Antibody Fv variants against a DUF6894 domain-containing protein

A phenylalanine on a β-strand, near a helix rich in glutamate, stood out in the largely acidic site on this target, a DUF6894 domain-containing protein from Alphaproteobacteria.

Target sequence: MPLFYFDFTQNDVVNDDTTGQELADLATAKREAVKALAEIAAEEIPRDGKLFLSVTVCDHRRDICFTAKLTFEPS

Starting Fv: VH: QVQLVQSGAEVKKPGSSVKVSCKASGGSFIRYIYSWVRQAPGQGLEYLGWILALFDTTKYNEKFKGRVTITADKSTSTAYMELSSLRSEDTAVYYCAREEQAPVPGKDDNYWGQGTMVTVSS VL: DVVMTQSPLSLPVTLGQPASISCRSSQSLLDLKGNNLLYWFQQRPGQSPRRLIYKASNRASGVPDRFSGSGSGTDFTLKISRVEAEDVGVYYCMQQLEGRFTFGQGTKLEIK

Folding the sequences together gives this model.
Amino acid sequence: MPLFYFDFTQNDVVNDDTTGQELADLATAKREAVKALAEIAAEEIPRDGKLFLSVTVCDHRRDICFTAKLTFEPS
Amino acid sequence: QVQLVQSGAEVKKPGSSVKVSCKASGGSFIRYIYSWVRQAPGQGLEYLGWILALFDTTKYNEKFKGRVTITADKSTSTAYMELSSLRSEDTAVYYCAREEQAPVPGKDDNYWGQGTMVTVSS
Amino acid sequence: DVVMTQSPLSLPVTLGQPASISCRSSQSLLDLKGNNLLYWFQQRPGQSPRRLIYKASNRASGVPDRFSGSGSGTDFTLKISRVEAEDVGVYYCMQQLEGRFTFGQGTKLEIK
Repeated sequence: MPLFYFDFTQNDVVNDDTTGQELADLATAKREAVKALAEIAAEEIPRDGKLFLSVTVCDHRRDICFTAKLTFEPS
Repeated sequence: QVQLVQSGAEVKKPGSSVKVSCKASGGSFIRYIYSWVRQAPGQGLEYLGWILALFDTTKYNEKFKGRVTITADKSTSTAYMELSSLRSEDTAVYYCAREEQAPVPGKDDNYWGQGTMVTVSS
Repeated sequence: DVVMTQSPLSLPVTLGQPASISCRSSQSLLDLKGNNLLYWFQQRPGQSPRRLIYKASNRASGVPDRFSGSGSGTDFTLKISRVEAEDVGVYYCMQQLEGRFTFGQGTKLEIK
């Protein structure tokens, strides 16, 4: 199965994936990335303040294949 | 405070299976790798595999592929390792560990359970 | 498979003296982003292991600064500048290429 990397950014903190996940194809990797953002948001949305989340899906060569972002900004 | 608490010691017969639990408390469960490592008496550390609940993905040491199954239950924040077709050489202390997927300064914690002794004897 | 080889396997050290442990991999542990995917662990007698060093040279939180890691590619070193009684135990290196984790054989550090 192809190897994908999932690099996350939360606010100003960048966490580059050094492990990687073997998934069936890019379409699967995109679905998992979007699902992951939703699950992280459910845990991390602050009662007070902002949240910026981003996931970048890279292939085994570290080429960017997909990026998704989620922002929470109370007003 | 993060804490990993493993299930108690087990005595098993050859040919049976064992399932060890690792309950995590404190902090997110889904964002961390939960690894299983064993140590036979007087021997070094041997990696079995890991699970990341965020993607419900696993990776296994090829030596154990086919005999080891690693799972996680998000609702109880518990990781499990099951080893089947037990042999006497599987006698070891089995550890779980929580690892950052991508450690960086300030987010580099690594936590280990207390270990679970599994004895395989007839 | 990546083979991790530690040297020495047994390391008697006089209290207060430096210690050095070598770890060699059969393949380069440098990833495409320039990280050396090499980690050091300490296991004190009767205890669970703990991580000392991540990505070859970064000290984990709460680890005394007498511990340092160095090296790149295939050759890595853990140094203890002044060995203390609490440093007795077994030290392991571990590699993380492509999510496949492998430990070295361990180096037993003892006070002589």

Every structure and change in binding reported here was predicted, and none was measured. Binder residues are marked HC (heavy chain) or LC (light chain), with sequential numbering along each chain. Each variant was built on, and compared with, the best design so far, called the incumbent.

HC Q101Y, in CDR-H3, made predicted binding much stronger. The glutamine had packed against target Asp17 and hydrogen-bonded to it, with backbone hydrogen bonds to target Thr18 and Thr19. Tyrosine lost those backbone bonds but kept both contacts with Asp17 and extended its packing to target Thr19 and Gln21. The ring probably covered this loop more fully while still offering a polar group. This variant became the incumbent.

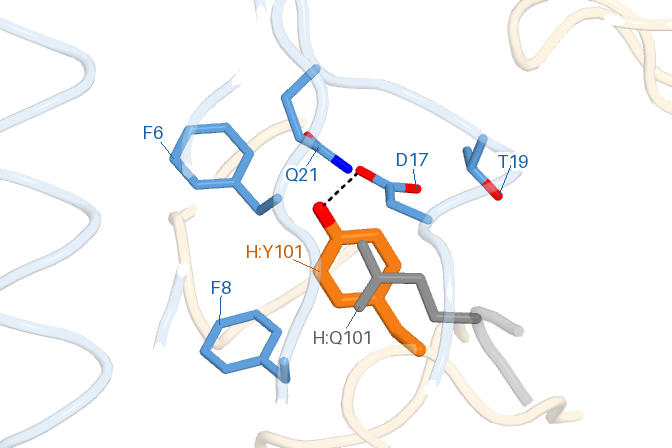
HC Q101Y, with the old side chain in gray, the new one in orange, and target Phe6, Phe8, Asp17, Thr19 and Gln21 in blue. These views use one predicted model apiece and draw its polar contacts as dashes; the text counts only contacts that most of the models share.

LC K55Y, in CDR-L2, ranked worse and was dropped. Lysine had only grazed target Thr18, whereas tyrosine packed against it. CDR-H3 also gained contacts, although HC Pro105 lost target Val13. The contacts did not readily explain the result, but removing a positive charge near an acidic surface may have contributed.

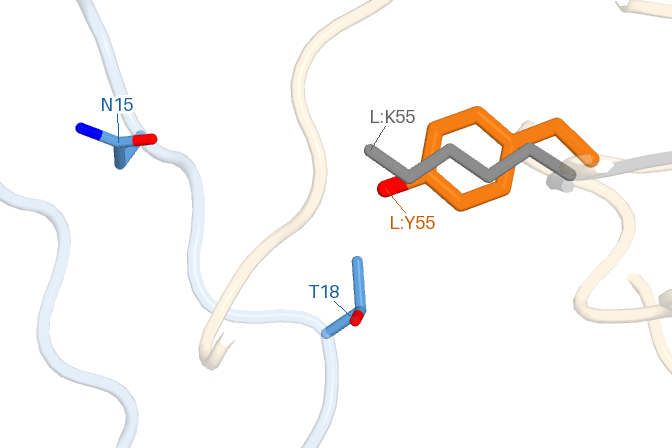
LC K55Y with target Asn15 and Thr18.

With HC L54P, in CDR-H2, predicted affinity decreased sharply, and leucine was retained. It had rested on target Phe8 and Ala36, spanning strand and helix. Proline lost both contacts and merely brushed target Glu32, Lys35 and Glu39. The likely cost was lost hydrophobic packing, perhaps compounded by proline's constraint on the backbone.

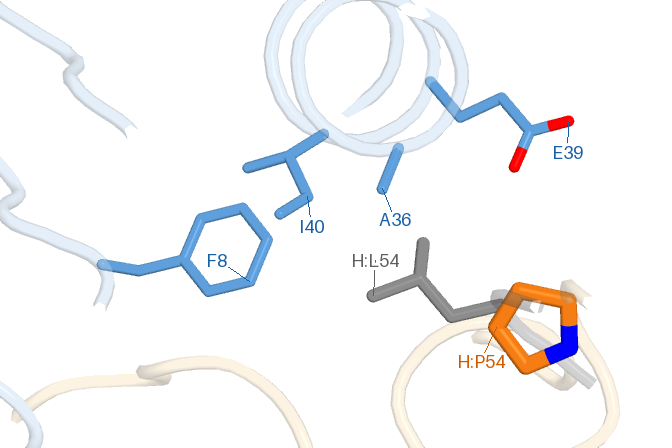
HC L54P with target Phe8, Ala36, Glu39 and Ile40.

HC R31D, in CDR-H1, was predicted to impair binding severely and was discarded. In the incumbent, arginine formed a hydrogen bond to target Gln10, lay against Ile40 and made a salt bridge with Glu44. Aspartate gave up all of these and placed a negative charge near target Glu43 and Glu44, presumably turning attraction into repulsion.

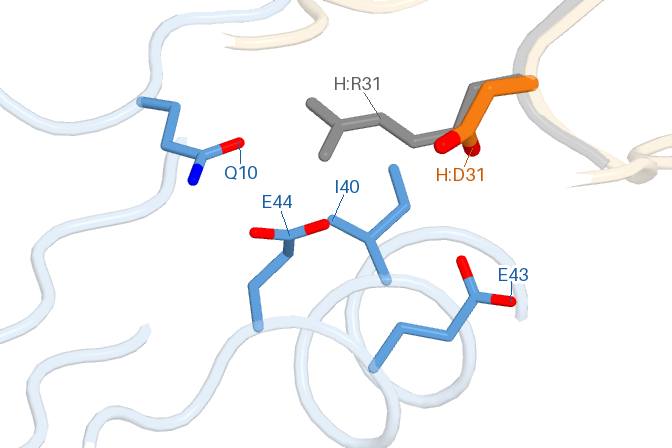
HC R31D with target Gln10, Ile40, Glu43 and Glu44.

LC N35Y, in CDR-L1, increased predicted affinity. The short asparagine had scarcely reached target Thr18. Tyrosine packed against both Thr18 and target Asp16 and hydrogen-bonded to the latter, apparently filling unused space without displacing other contacts. The mutation was carried forward alongside HC Q101Y.

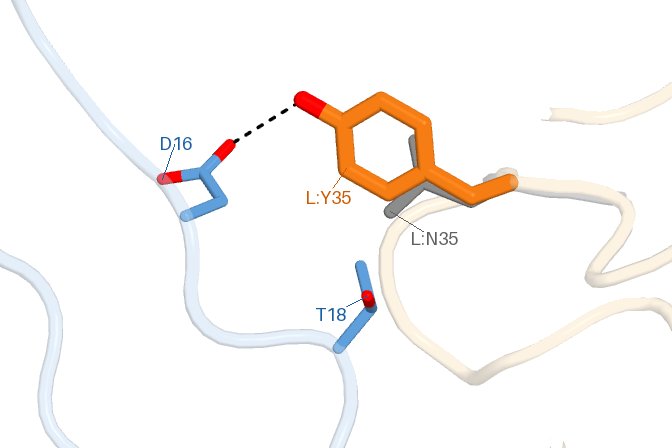
LC N35Y with target Asp16 and Thr18.

After HC Y101E, computed binding went down, so tyrosine stayed. Glutamate packed against target Thr18 and hydrogen-bonded to it, but lost the tyrosine's contacts with target Asn15, Asp17, Thr19 and Gln21. The backbone bond between LC Gly99 and target Thr19 also disappeared. A carboxylate was probably a poor substitute for a broad ring beside a loop that already held acidic residues.

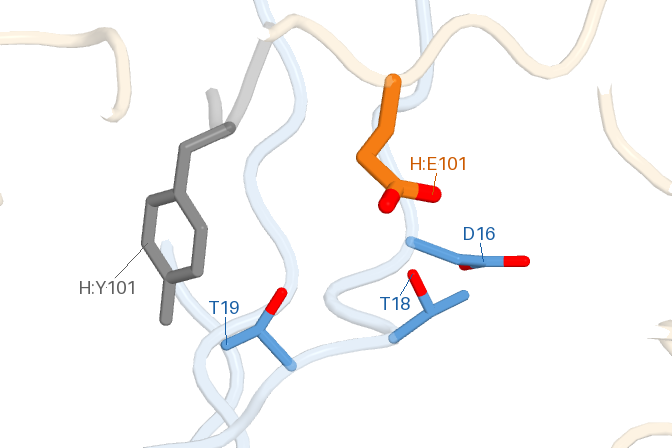
HC Y101E with target Asp16, Thr18 and Thr19, the old binder overlaid on the new pose.

HC E100R, in CDR-H3, ranked better and joined the incumbent. Glutamate had made no consistent contact with the target, and arginine only skimmed target Asn15. Elsewhere, HC Arg31 gained a salt bridge with target Glu43, HC Phe55 gained packing with target Phe8, and LC Gln96 gained a hydrogen bond to target Thr18, while HC Tyr101 lost target Thr19. With so little direct contact, the benefit may have come from these adjustments or from a better charge match to the acidic site.

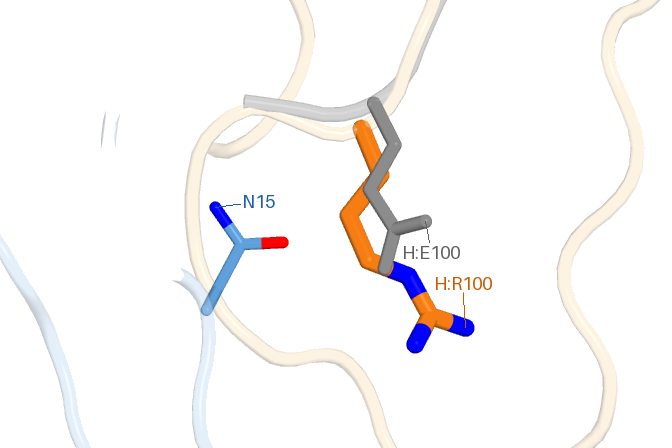
HC E100R with target Asn15.

HC R100K left predicted binding essentially unchanged, and the incumbent kept arginine. Lysine made the same marginal contact with target Asn15. This suggested that charge mattered more at this position than the particular shape of the basic side chain.

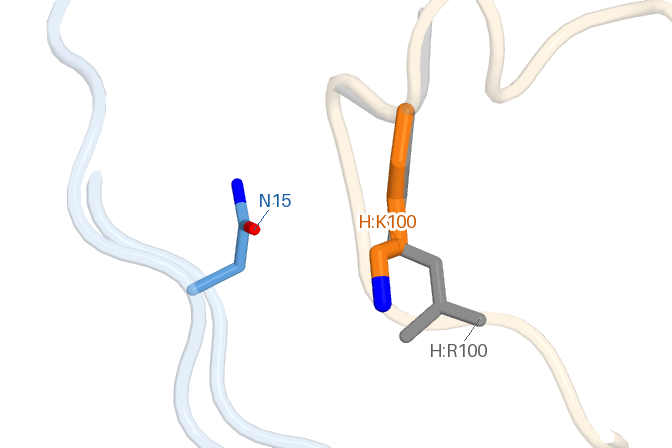
HC R100K with target Asn15.

For HC F55E, in CDR-H2, predicted binding was much weaker, and the variant was rejected. Phenylalanine had packed among target Phe6, Phe8, Gln21, Glu32 and Ala36. Glutamate hydrogen-bonded to Gln21 but lost the nonpolar partners and sat against the like-charged Glu32. Neighbouring HC Leu54 also lost target Phe8. Reduced hydrophobic burial and charge repulsion probably acted together.

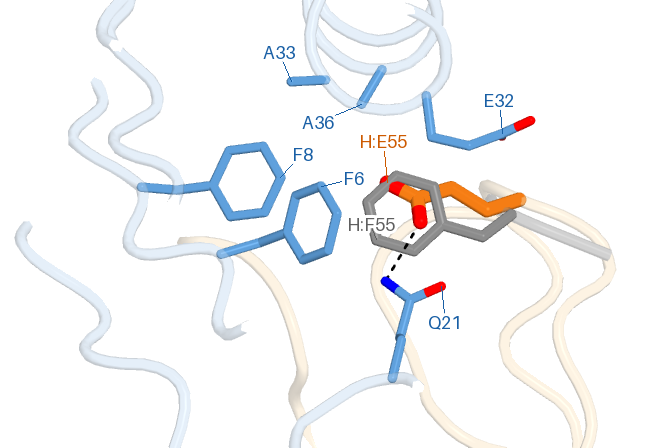
HC F55E with target Phe6, Phe8, Gln21, Glu32, Ala33 and Ala36.

LC G99N, in CDR-L3, decreased predicted affinity and was not kept. Glycine had formed a backbone-to-backbone hydrogen bond with target Thr19. Asparagine instead leaned on Thr19 and bonded to the backbone of target Gly20, while LC Lys33 lost its packing with target Asp16. Adding a side chain may have prevented the close approach of the two backbones.

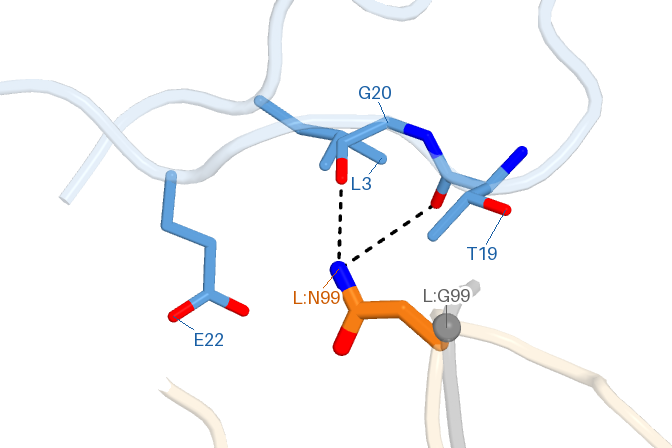
LC G99N with target Leu3, Thr19, Gly20 and Glu22.

The CDR-H3 variant HC P105W ranked worse than the incumbent and was set aside. Proline had made glancing contact with target Gln10 and Glu44, and the much larger tryptophan only grazed Glu44. Such slight contacts explained little, though proline may have helped to hold the loop's shape.

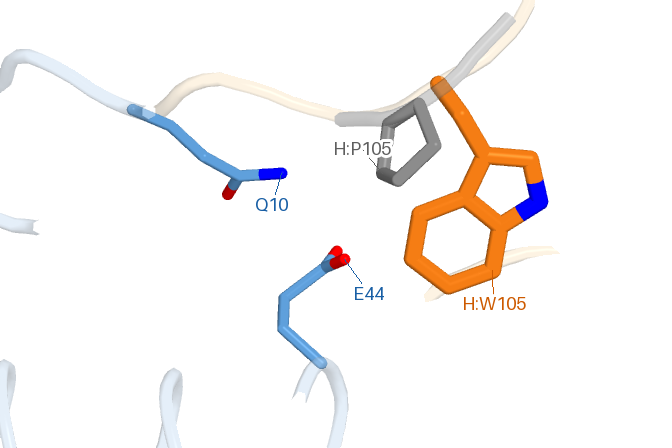
HC P105W with target Gln10 and Glu44.

HC P103F, in the same loop, was predicted to impair binding, leaving the incumbent in place. Proline had nestled against target Phe8, Gln10, Val13 and Asn15. Phenylalanine exchanged this packing for a backbone-to-backbone hydrogen bond with target Asp16. Its neighbours picked up some contacts, but HC Phe55 and HC Ala102 both lost target Phe8, suggesting that the bulky ring rearranged the loop unfavorably.

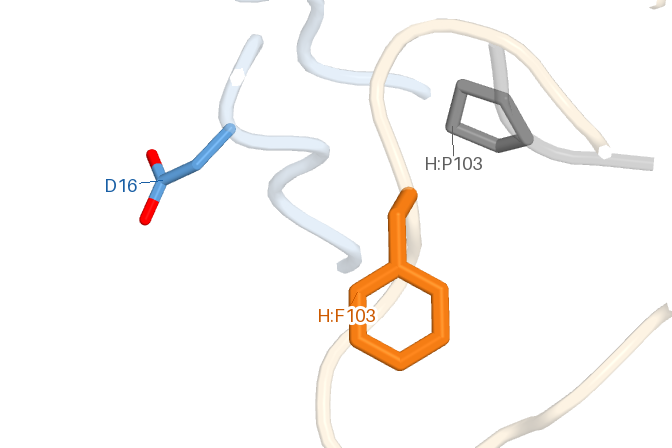
HC P103F with target Asp16, the old binder overlaid on the new pose.

With HC F55L, computed binding held about level, and phenylalanine was retained. Leucine still packed against target Phe6, Gln21 and Glu32, though no longer against Phe8 or Ala36. HC Leu54 gained packing with target Ile40, as did HC Thr57 with target Gln21, which may have compensated. A hydrophobic side chain thus appeared sufficient here, even without an aromatic ring.

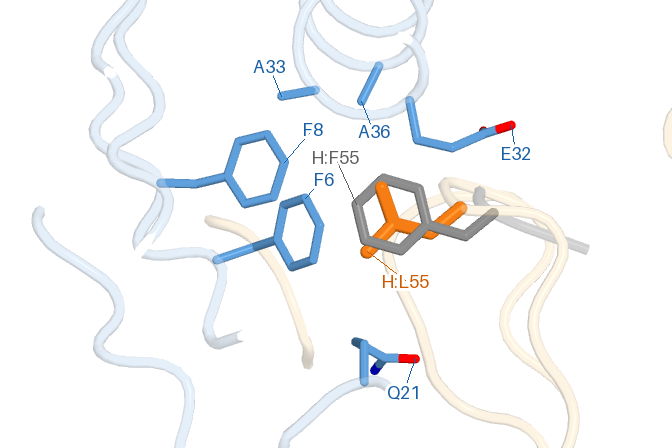
HC F55L with target Phe6, Phe8, Gln21, Glu32, Ala33 and Ala36.

HC P103L gave weaker predicted binding and was dropped. Of the proline's partners, leucine kept only target Phe8, and HC Leu54, HC Phe55 and HC Tyr101 all lost their packing with that ring. Both larger hydrophobic replacements had therefore disturbed the contacts around Phe8, which pointed to a need for proline's compact, rigid shape.

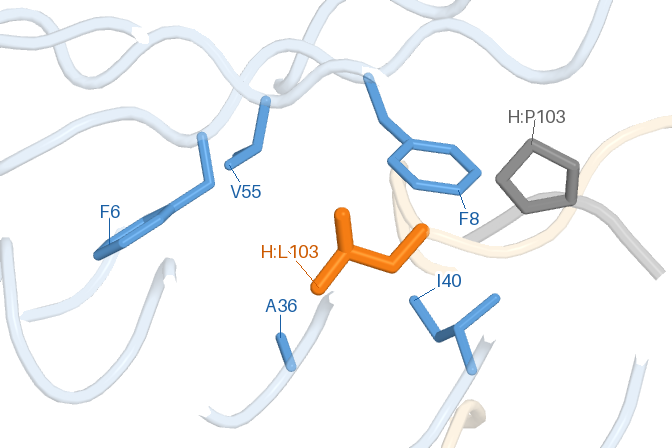
HC P103L with target Phe6, Phe8, Ala36, Ile40 and Val55, the old binder overlaid on the new pose.

When HC F55R was introduced, computed binding went down, and the incumbent stood. Arginine lay along the target helix at Glu32, Lys35 and Ala36, forming salt bridges with Glu32 and Glu39 but approaching the like-charged Lys35. The phenylalanine's contacts with target Phe6, Phe8 and Gln21 were lost. The penalty was smaller than for glutamate, yet the salt bridges apparently could not replace hydrophobic packing.

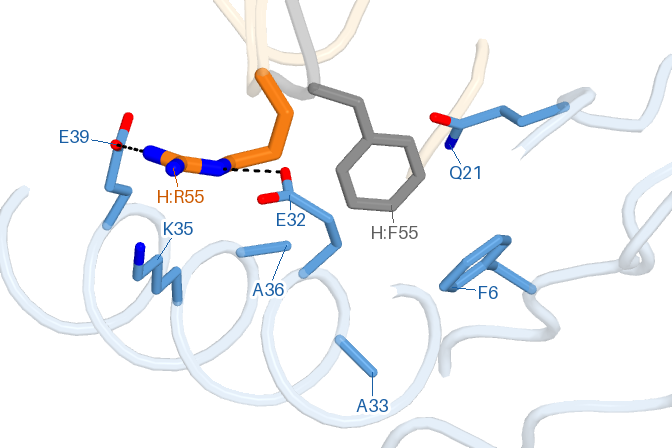
HC F55R with target Phe6, Gln21, Glu32, Ala33, Lys35, Ala36 and Glu39.

LC Q96S, in CDR-L3, made no appreciable difference to predicted affinity and was not adopted. Glutamine had hydrogen-bonded to target Thr18 and Thr19 and packed against Thr18, which serine hardly reached. Those bonds seemed to add little, perhaps because water could satisfy the same groups.

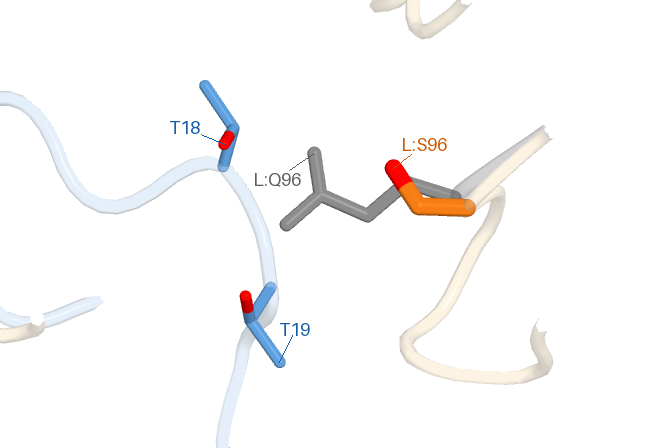
LC Q96S with target Thr18 and Thr19.

The best design overall was HC E100R + HC Q101Y + LC N35Y. It ranked far better than the starting Fv, and its interface was predicted with confidence.

Final Fv: VH: QVQLVQSGAEVKKPGSSVKVSCKASGGSFIRYIYSWVRQAPGQGLEYLGWILALFDTTKYNEKFKGRVTITADKSTSTAYMELSSLRSEDTAVYYCARERYAPVPGKDDNYWGQGTMVTVSS VL: DVVMTQSPLSLPVTLGQPASISCRSSQSLLDLKGYNLLYWFQQRPGQSPRRLIYKASNRASGVPDRFSGSGSGTDFTLKISRVEAEDVGVYYCMQQLEGRFTFGQGTKLEIK

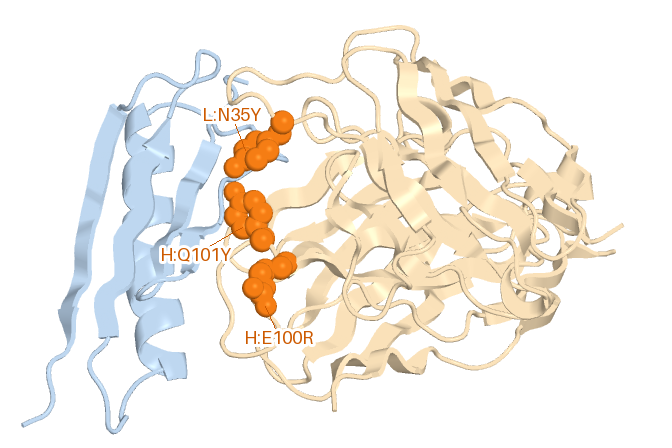
The whole final complex, with the target in pale blue, the binder in pale orange and the side chains that differ from the start as orange spheres.

Taken together, the predictions favored a binder that covered the nonpolar patch at target Phe6, Phe8 and Ala36, using leucine at HC 54, phenylalanine or leucine at HC 55, and a compact proline at HC 103. Along the target loop from Asp16 to Gln21, they favored tyrosines at HC 101 and LC 35, which combined packing with hydrogen bonds to aspartates, and glycine at LC 99 for a backbone contact. Basic residues suited the acidic surroundings: arginine at HC 31 facing target Glu43 and Glu44, arginine or lysine at HC 100, and lysine over tyrosine at LC 55. LC 96 tolerated a smaller polar residue. The predictions argued against acidic side chains at HC 31, 55, 100 and 101, arginine at HC 55, proline at HC 54, and bulky replacements for the CDR-H3 prolines.